Client: The target is a DUF3006 domain-containing protein from Clostridium: MKEMFYIVDRIEGNNAILEDKEGNIINVEITNIRGNLKEGSVLYKKDSLYFIDEEATRIRSEEINNLLKGLWED

The starting nanobody, numbered sequentially along its chain, is: QVQLVETGGGLVQPGGSLRLSCTASGFEIQYAELNWVRQAPGKGLEWLSRIMDLEGDIKYADSVKGRFTISRDNAKNTLYLQMNSLQPDDTAVYFCARFKFRLSGINEDSFSWGQGTQVTVSS

Predicted starting complex, target first:
């Protein structure tokens, strides 16, 4: 069951630092992550691996970009 | 702990060039969204350039397009800004900034900032 999702906060060396929906921080080796990893990626866990949800990542990135449009005087 | 340290500022004559460096610690820059931003005396923050993701998606503000080049060296965990054709109105404190995807809401607290490096363009 993949009802839990995670957000990538940052990558330190070979480890991704993830945040779950409850604010817990977990450390996952990059070798256990599948997909185009970047800060802000949305992941779900299946068995012992983490998979990047590209659609969820794209949707969240679009929302963030829309909010950022008003921050800069560009 | 995330830290950003800018270096490479200084005094340069009009028409000159400088390369700024931003050395990061606490995260691998190749996965991050990194920005260059400047603040001229008595002015607000002006966004200049961004690089993000593994493929290096790059954007520039119109005011610096063609003169400034953002780049990075992932092995050195360092972001660069090559500035050419500098003019007096480029005088400012230059900051590198990392966007924090974890924070709700979007404001200046949504970024990790360095302390900045002064660039002065004067004859």
């Amino acid at each position: 069951m993949k009802e839990m999702f995670y957000i990538v906060d940052r990558i330190e060396g070979n480890n991704a630092i993830l945040e779950d929906k409850e604010g817990n921080i977990i450390n996952v080796e990059i070798t256990n992550i599948r997909g185009n990893l970047k800060e802000g990626s949305v992941l779900y866990k299946k068995d012992s691996l983490y998979f990047i949800d590209e659609e969820a990542t794209r949707i969240r990135s679009e929302e963030i970009n829309n909010l950022l449009k008003g921050l800069w005087e560009d | 702990q995330v830290q950003l340290v800018e270096t490479g500022g200084g005094l340069v004559q009009p028409g000159g060039s400088l390369r700024l460096s931003c050395t990061a610690s606490g995260f691998e820059i190749q996965y991050a969204e990194l920005n260059w931003v400047r603040q001229a005396p008595g002015k607000g923050l002006e966004w200049l350039s961004r690089i993000m993701d593994l493929e290096g998606d790059i954007k520039y503000a119109d005011s610096v397009k063609g003169r400034f080049t953002i780049s990075r060296d992932n092995a050195k965990n360092t972001l660069y800004l090559q500035m050419n054709s500098l003019q007096p109105d480029d005088t400012a404190v230059y900051f590198c900034a990392r966007f924090k995807f974890r924070l709700s809401g979007i404001n200046e607290d949504s970024f990790s900032w360095g302390q900045g490096t002064q660039v002065t363009v004067s004859s």

Consultant: Every structure and every effect on binding here comes from computation, not experiment.

Client: The first trial is G26A+R98Q. Sort it by prediction: stronger binder, weaker binder, or no change.

Consultant: A weaker binder, as predicted. In CDR3, Arg98 forms salt bridges with target Asp9 and Glu39, whereas neutral Gln98 only hydrogen-bonds to Glu39. In CDR1, Ala26 loses glycine's backbone hydrogen bond to target Arg10. The lost charge is a plausible cause, though either swap may contribute.

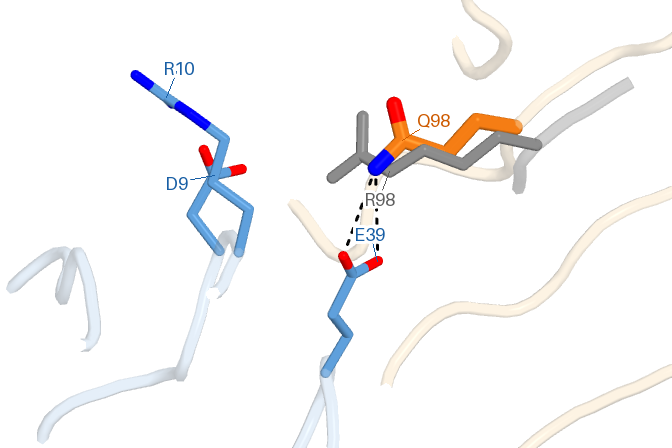
R98Q beside target Asp9, Arg10 and Glu39, with the old side chain gray, the new one orange and target residues blue. In every panel, a dashed line is a polar contact in that particular model; the text follows the consensus of the predictions, so the two can differ.

Client: Can you tell me how modelled binding shifts, if at all, with F27V+F111M?

Consultant: It shifts sharply downward in the model. Phe27 in CDR1 rests against target Arg10, which valine only grazes. Phe111 in CDR3 spans target Leu68, Leu71 and Trp72, while methionine keeps just Trp72. A new contact between binder Asp53 and target Lys38 apparently cannot compensate.

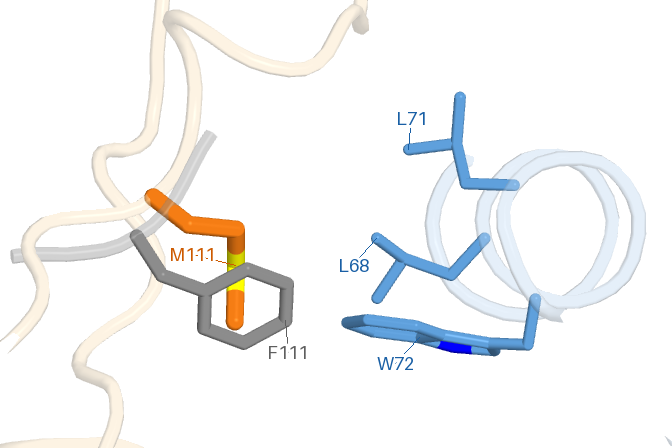
F111M with target Leu68, Leu71 and Trp72.

Client: Say whether Y31K+M52D+F99W raises predicted binding.

Consultant: It doesn't; predicted binding falls steeply. In the incumbent, CDR1's Tyr31 lies against target Ile11, Leu37 and Lys38, CDR2's Met52 brushes Lys38, and CDR3's Phe99 meets target Ile64 and Leu68. The variant cannot be placed reliably, so its contacts cannot tell us which swap is responsible.

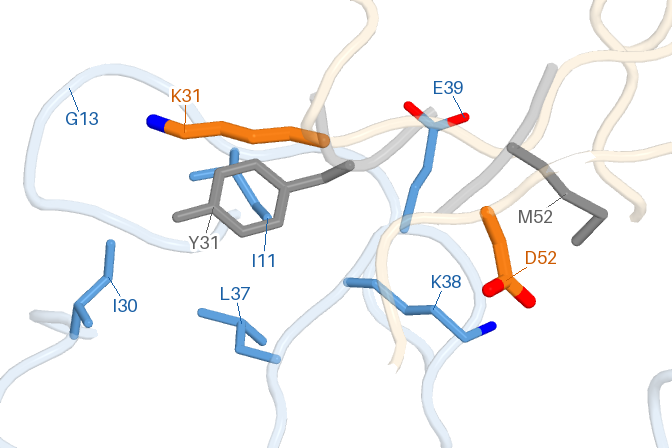
Y31K and M52D near target Ile11, Leu37, Lys38 and Glu39.

Client: What is the net effect when the incumbent takes E28T+F99V?

Consultant: A net gain in predicted binding, making this the incumbent. Thr28 in CDR1 keeps the backbone pairing with target Ile11 and trades a hydrogen bond to Gly13 for another to Ile11's backbone. The smaller Val99 releases target Ile64 but keeps Leu68. Elsewhere, binder Glu33, Phe101 and Leu103 gain contacts with target Asn65, Ser61 and Asp20, respectively. The loops may settle better, but neither swap can be credited alone.

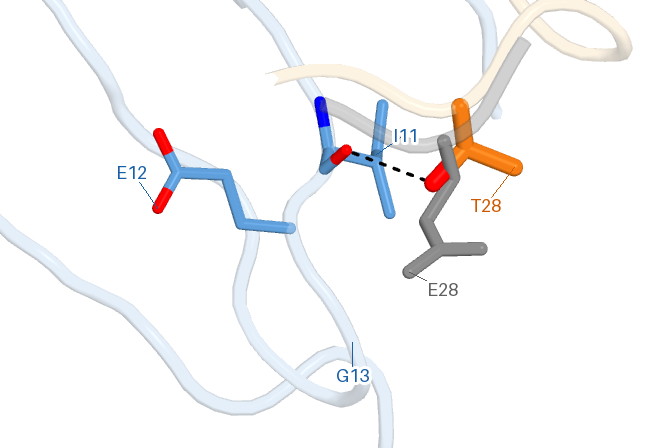
E28T alongside target Ile11, Glu12 and Gly13.

Client: True or false: Y31I is expected to cost some binding.

Consultant: True, and the expected loss is large. Besides its ring contacts, binder Tyr31 pairs backbone to backbone with target Glu39. With isoleucine, no dependable arrangement emerges. Hydrophobicity alone seems insufficient here, and the broad tyrosine ring may help seat CDR1.

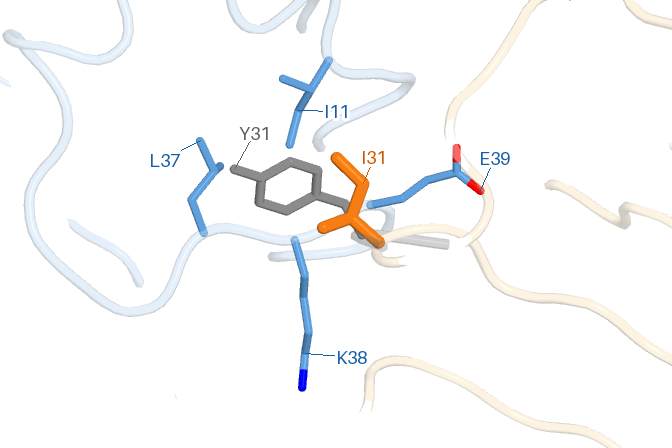
Y31I with target Ile11, Leu37, Lys38 and Glu39.

Client: Which bin does E33N fall into: stronger, weaker, or unchanged?

Consultant: A weaker predicted binder. Glu33 in CDR1 hydrogen-bonds to Asn65 on the target's helix. Asparagine makes no lasting contact, perhaps because it is too short, and binder Phe101 also loses target Ser61.

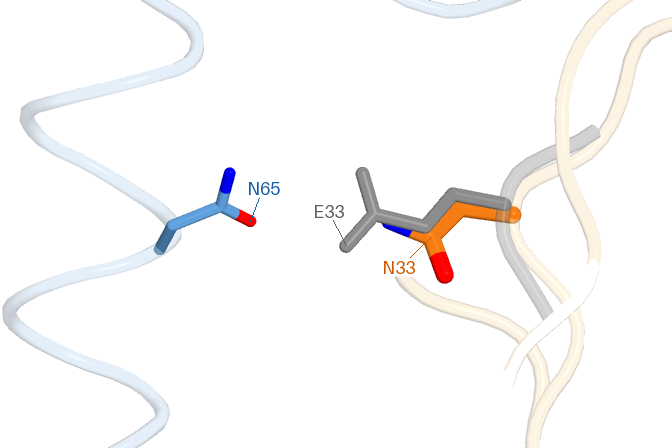
E33N and target Asn65.

Client: How does binding shift, if at all, with G26W+Y31N?

Consultant: Far downward, by prediction. The incumbent's Gly26 only skims target Arg10 and Glu12, while its Tyr31 is well packed. The variant has no trustworthy placement. Losing the ring fits the previous trial at position 31, though tryptophan's bulk could also interfere.

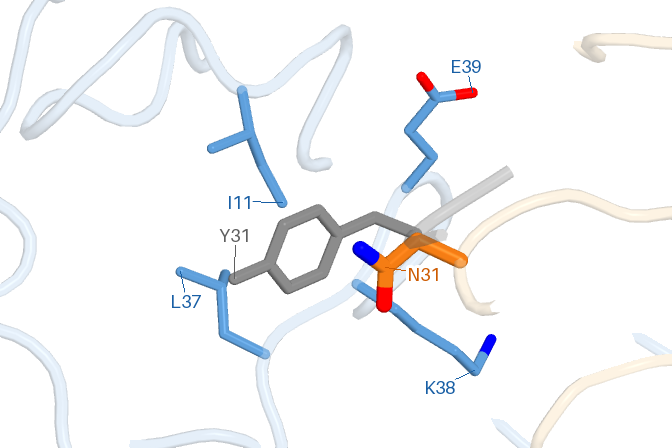
Y31N near target Ile11, Leu37, Lys38 and Glu39.

Client: Say whether R98E+F101Y raises binding.

Consultant: It doesn't; it greatly lowers computed binding. Glu98 forfeits the salt bridges and puts a negative charge beside target Glu39. In CDR3, Tyr101 keeps phenylalanine's contacts with target Gly40, Ser61 and Ile64 but loses Glu39, and binder Glu33 loses its hydrogen bond. Repulsion is a likely factor, though not isolated here.

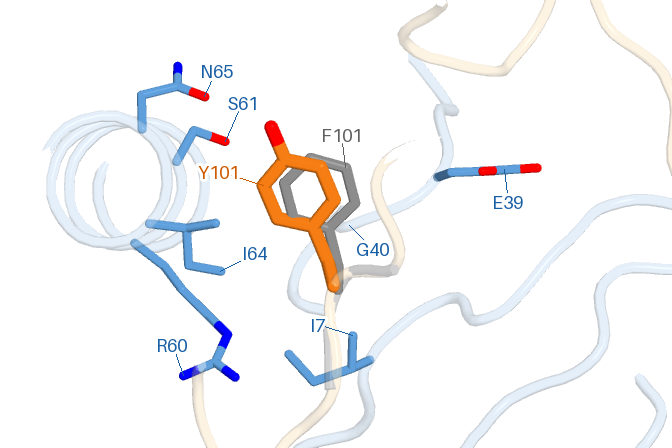
F101Y among target Glu39, Gly40, Ser61 and Ile64.

Client: What is the net effect of F27Y+L103R?

Consultant: A large net loss in predicted binding. Leu103 in CDR3 nestles against target Phe5, Ile7, Asp20 and Lys21. Arginine keeps only Lys21 and the backbone bond to Glu19, suggesting that charge suits this partly oily patch poorly. Tyr27 adds target Glu39, but binder Thr28 and Tyr31 shed contacts. Binder Arg102 gains a salt bridge to target Asp9 while approaching the like-charged Arg10.

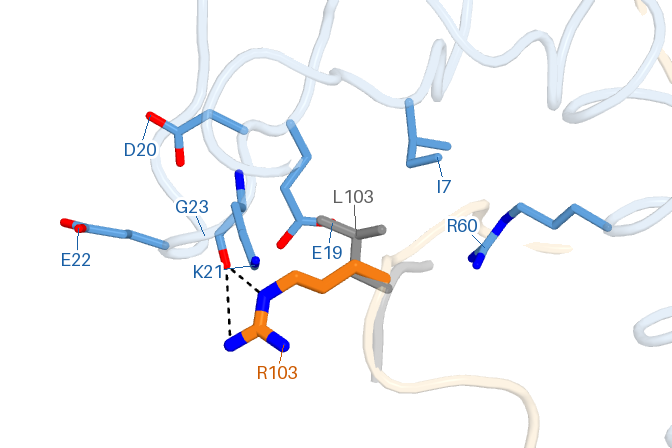
L103R beside target Ile7, Glu19, Asp20 and Lys21.

Client: True or false: S110L would cost the nanobody some binding.

Consultant: False; it gains predicted binding and becomes the incumbent. Ser110 in CDR3 hardly reaches target Leu68, whereas leucine lies against both Leu67 and Leu68. Covering this hydrophobic stretch of helix appears to outweigh losing binder Glu33's bond to target Asn65 and Phe101's contact with target Ser61.

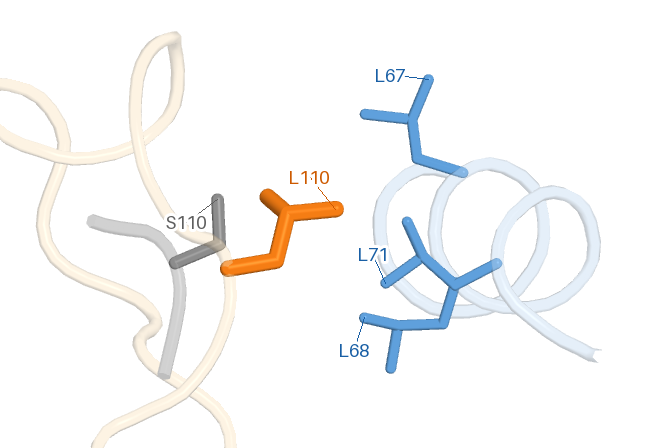
S110L with target Leu67, Leu68 and Leu71.

Client: Sort L103I+I106S+F111L: stronger binder, weaker binder, or no change.

Consultant: A stronger binder in the model, so all three CDR3 swaps carry forward. Ile103 keeps leucine's contacts and adds target Asp20. Position 106 has no stable contact in the preceding incumbent or the variant. Leu111 covers target Leu68, Leu71 and Trp72 as phenylalanine does. Framework Trp113 gains target Trp72, while binder Asp53 loses a salt bridge to target Lys38. The swaps' individual shares are unknown.

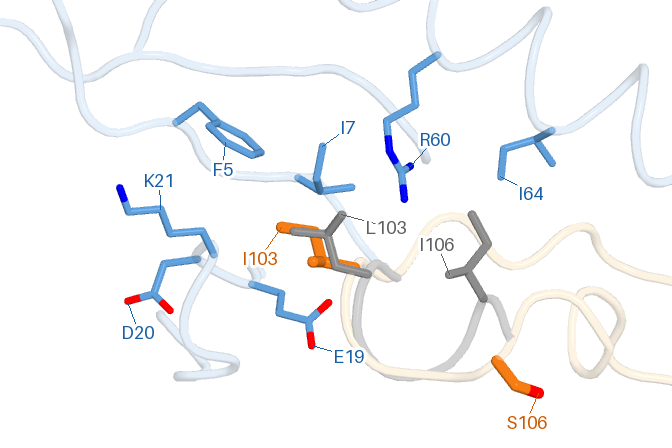
L103I and I106S with target Phe5, Ile7, Glu19, Asp20 and Lys21.

Client: Could you tell me which way binding moves, if at all, with R98Y?

Consultant: Steeply downward, according to the prediction. Tyr98 touches and hydrogen-bonds to target Glu39 but loses arginine's salt bridges and its bond to Asp9's backbone. This lone swap is the clearest sign that the acidic patch favors a positive partner.

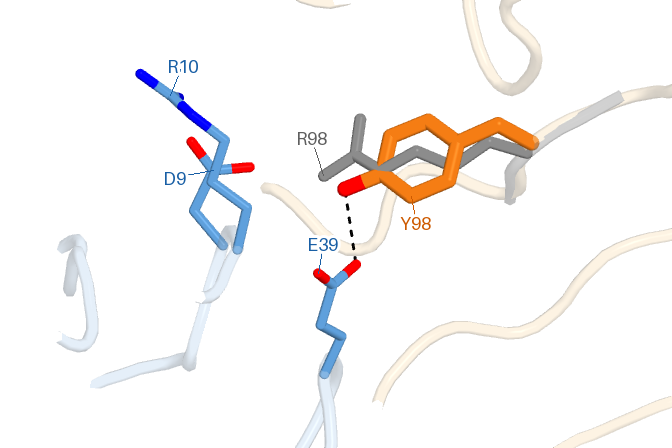
R98Y beside target Asp9, Arg10 and Glu39.

Client: Say whether L111S raises binding.

Consultant: It doesn't; it lowers predicted binding. Leu111 covers target Leu68, Leu71 and Trp72, while small, polar serine merely skims Leu68 and Trp72. Binder Asn35 and Ala97 pick up contacts with that tryptophan, but apparently cannot replace the lost hydrophobic cover.

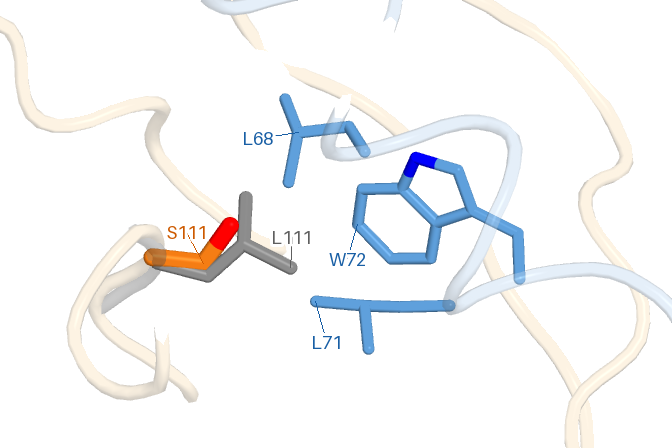
L111S with target Leu68, Leu71 and Trp72.

Client: What is the net effect of giving the incumbent G26H+A32H+F101D?

Consultant: A heavy net loss in computed binding. In the incumbent, Gly26 bonds to target Arg10, and both Phe101 and CDR1's Ala32 touch target Glu39. The variant's placement is too uncertain to read. Aspartate might repel Glu39 and the histidines might crowd CDR1, but both ideas are conjecture.

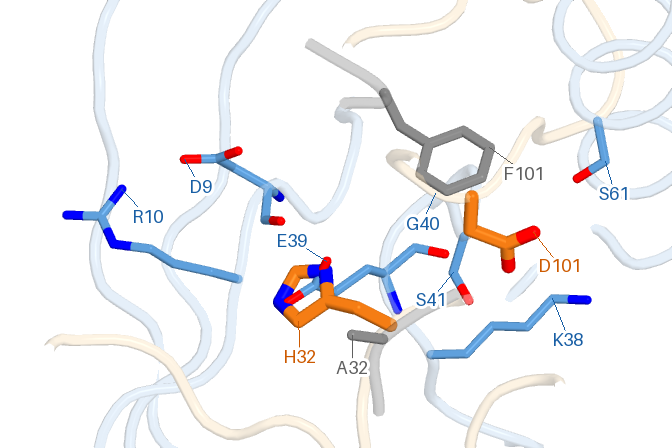
F101D and A32H, laid onto the earlier design's pose, near target Asp9, Lys38, Glu39 and Gly40.

Client: True or false: V99N+F101S would cost some binding.

Consultant: True, predicted binding is lost. Val99 sits against target Leu68, which asparagine only brushes. Ser101 hydrogen-bonds to the backbone of target Gly40 but gives up the ring's contacts with Glu39, Gly40 and Ile64, plus a backbone bond to Arg60. Together, the polar replacements seem to sacrifice too much packing.

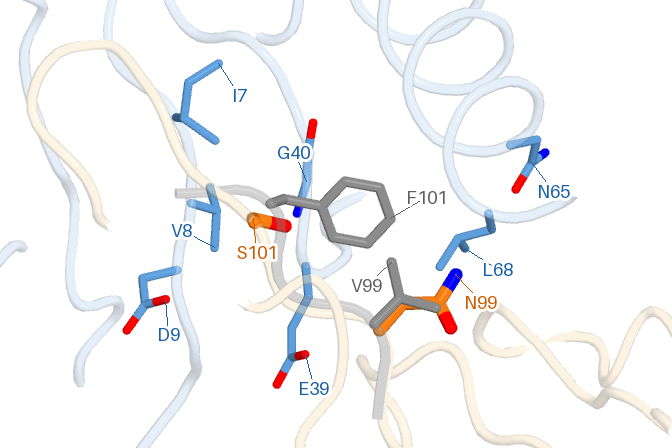
F101S and V99N with target Glu39, Gly40, Asn65 and Leu68.

Client: Where does T28Y+E33L+I103Y belong: stronger, weaker, or unchanged?

Consultant: With the weaker predicted binders. Tyr28 trades threonine's extra bond to target Ile11 for one to Gly13 and touches more surface. Position 33 stays marginal, and Tyr103 adds a bond to target Phe5's backbone. These local contacts don't explain the drop, though framework Leu45 and Trp113 both lose target Trp72.

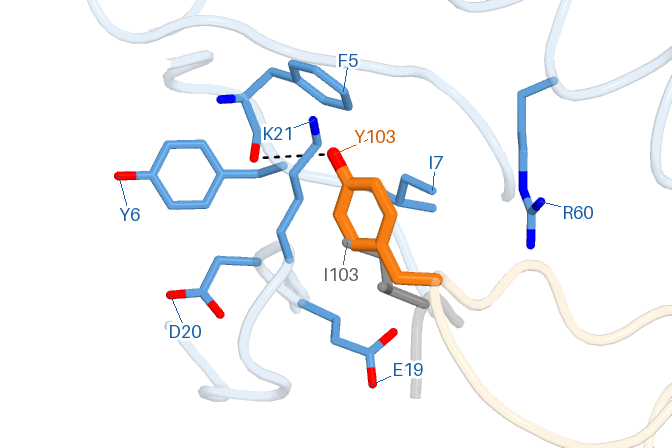
I103Y among target Phe5, Ile7, Glu19, Asp20 and Lys21.

Client: How does binding shift, if at all, with F27Y+Y31I+F101M?

Consultant: Predicted binding shifts far downward. Tyr27 adds a hydrogen bond to target Glu39, but Ile31 loses target Leu37 and the backbone pairing with Glu39. Met101 releases target Ile64, and its backbone bond moves from Arg60 to Asp9. The result fits the earlier Y31I trial, though any of these swaps may contribute.

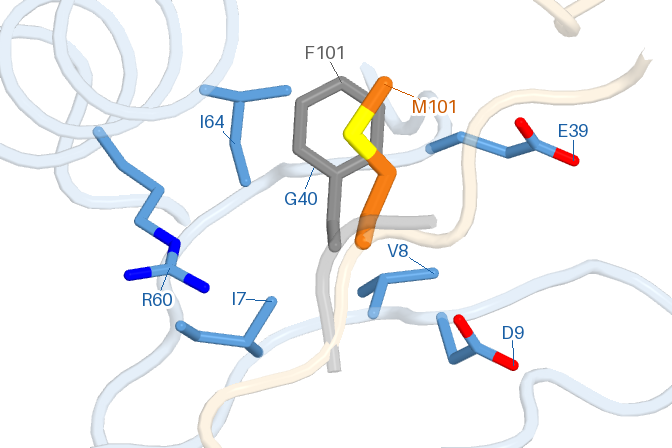
F101M near target Asp9, Glu39, Gly40, Arg60 and Ile64.

Client: Which design is best overall?

Consultant: The one carrying E28T+F99V+L103I+I106S+S110L+F111L. It is predicted to bind far better than the start, with a confidently modelled interface: QVQLVETGGGLVQPGGSLRLSCTASGFTIQYAELNWVRQAPGKGLEWLSRIMDLEGDIKYADSVKGRFTISRDNAKNTLYLQMNSLQPDDTAVYFCARVKFRISGSNEDLLSWGQGTQVTVSS

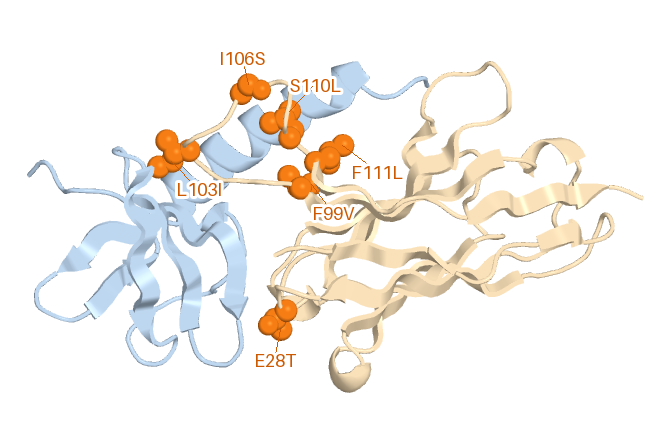
The final complex, with the target pale blue, the binder pale orange and side chains that differ from the start as orange spheres.

Client: What does this target want from a binder?

Consultant: The predictions favor Tyr31 against target Ile11, Leu37 and Lys38, and positively charged Arg98 facing target Asp9 and Glu39. Nearby, the best design has Phe27 on target Arg10 and Thr28 bonded to Ile11's backbone, although neither position is tested alone.

They also favor hydrophobic cover from target Leu67 to Trp72, supplied by binder Leu110 and Leu111, with Val99 and framework residues alongside. Combined swaps suggest keeping Phe101 against target Gly40 and Ile64, and an aliphatic residue at 103 against target Phe5 and Ile7.

They disfavor replacing binder Tyr31, removing or reversing the charge at 98, and putting small polar or charged residues on those hydrophobic patches. Extra hydrogen bonds alone do not assure better predicted binding when established packing is lost.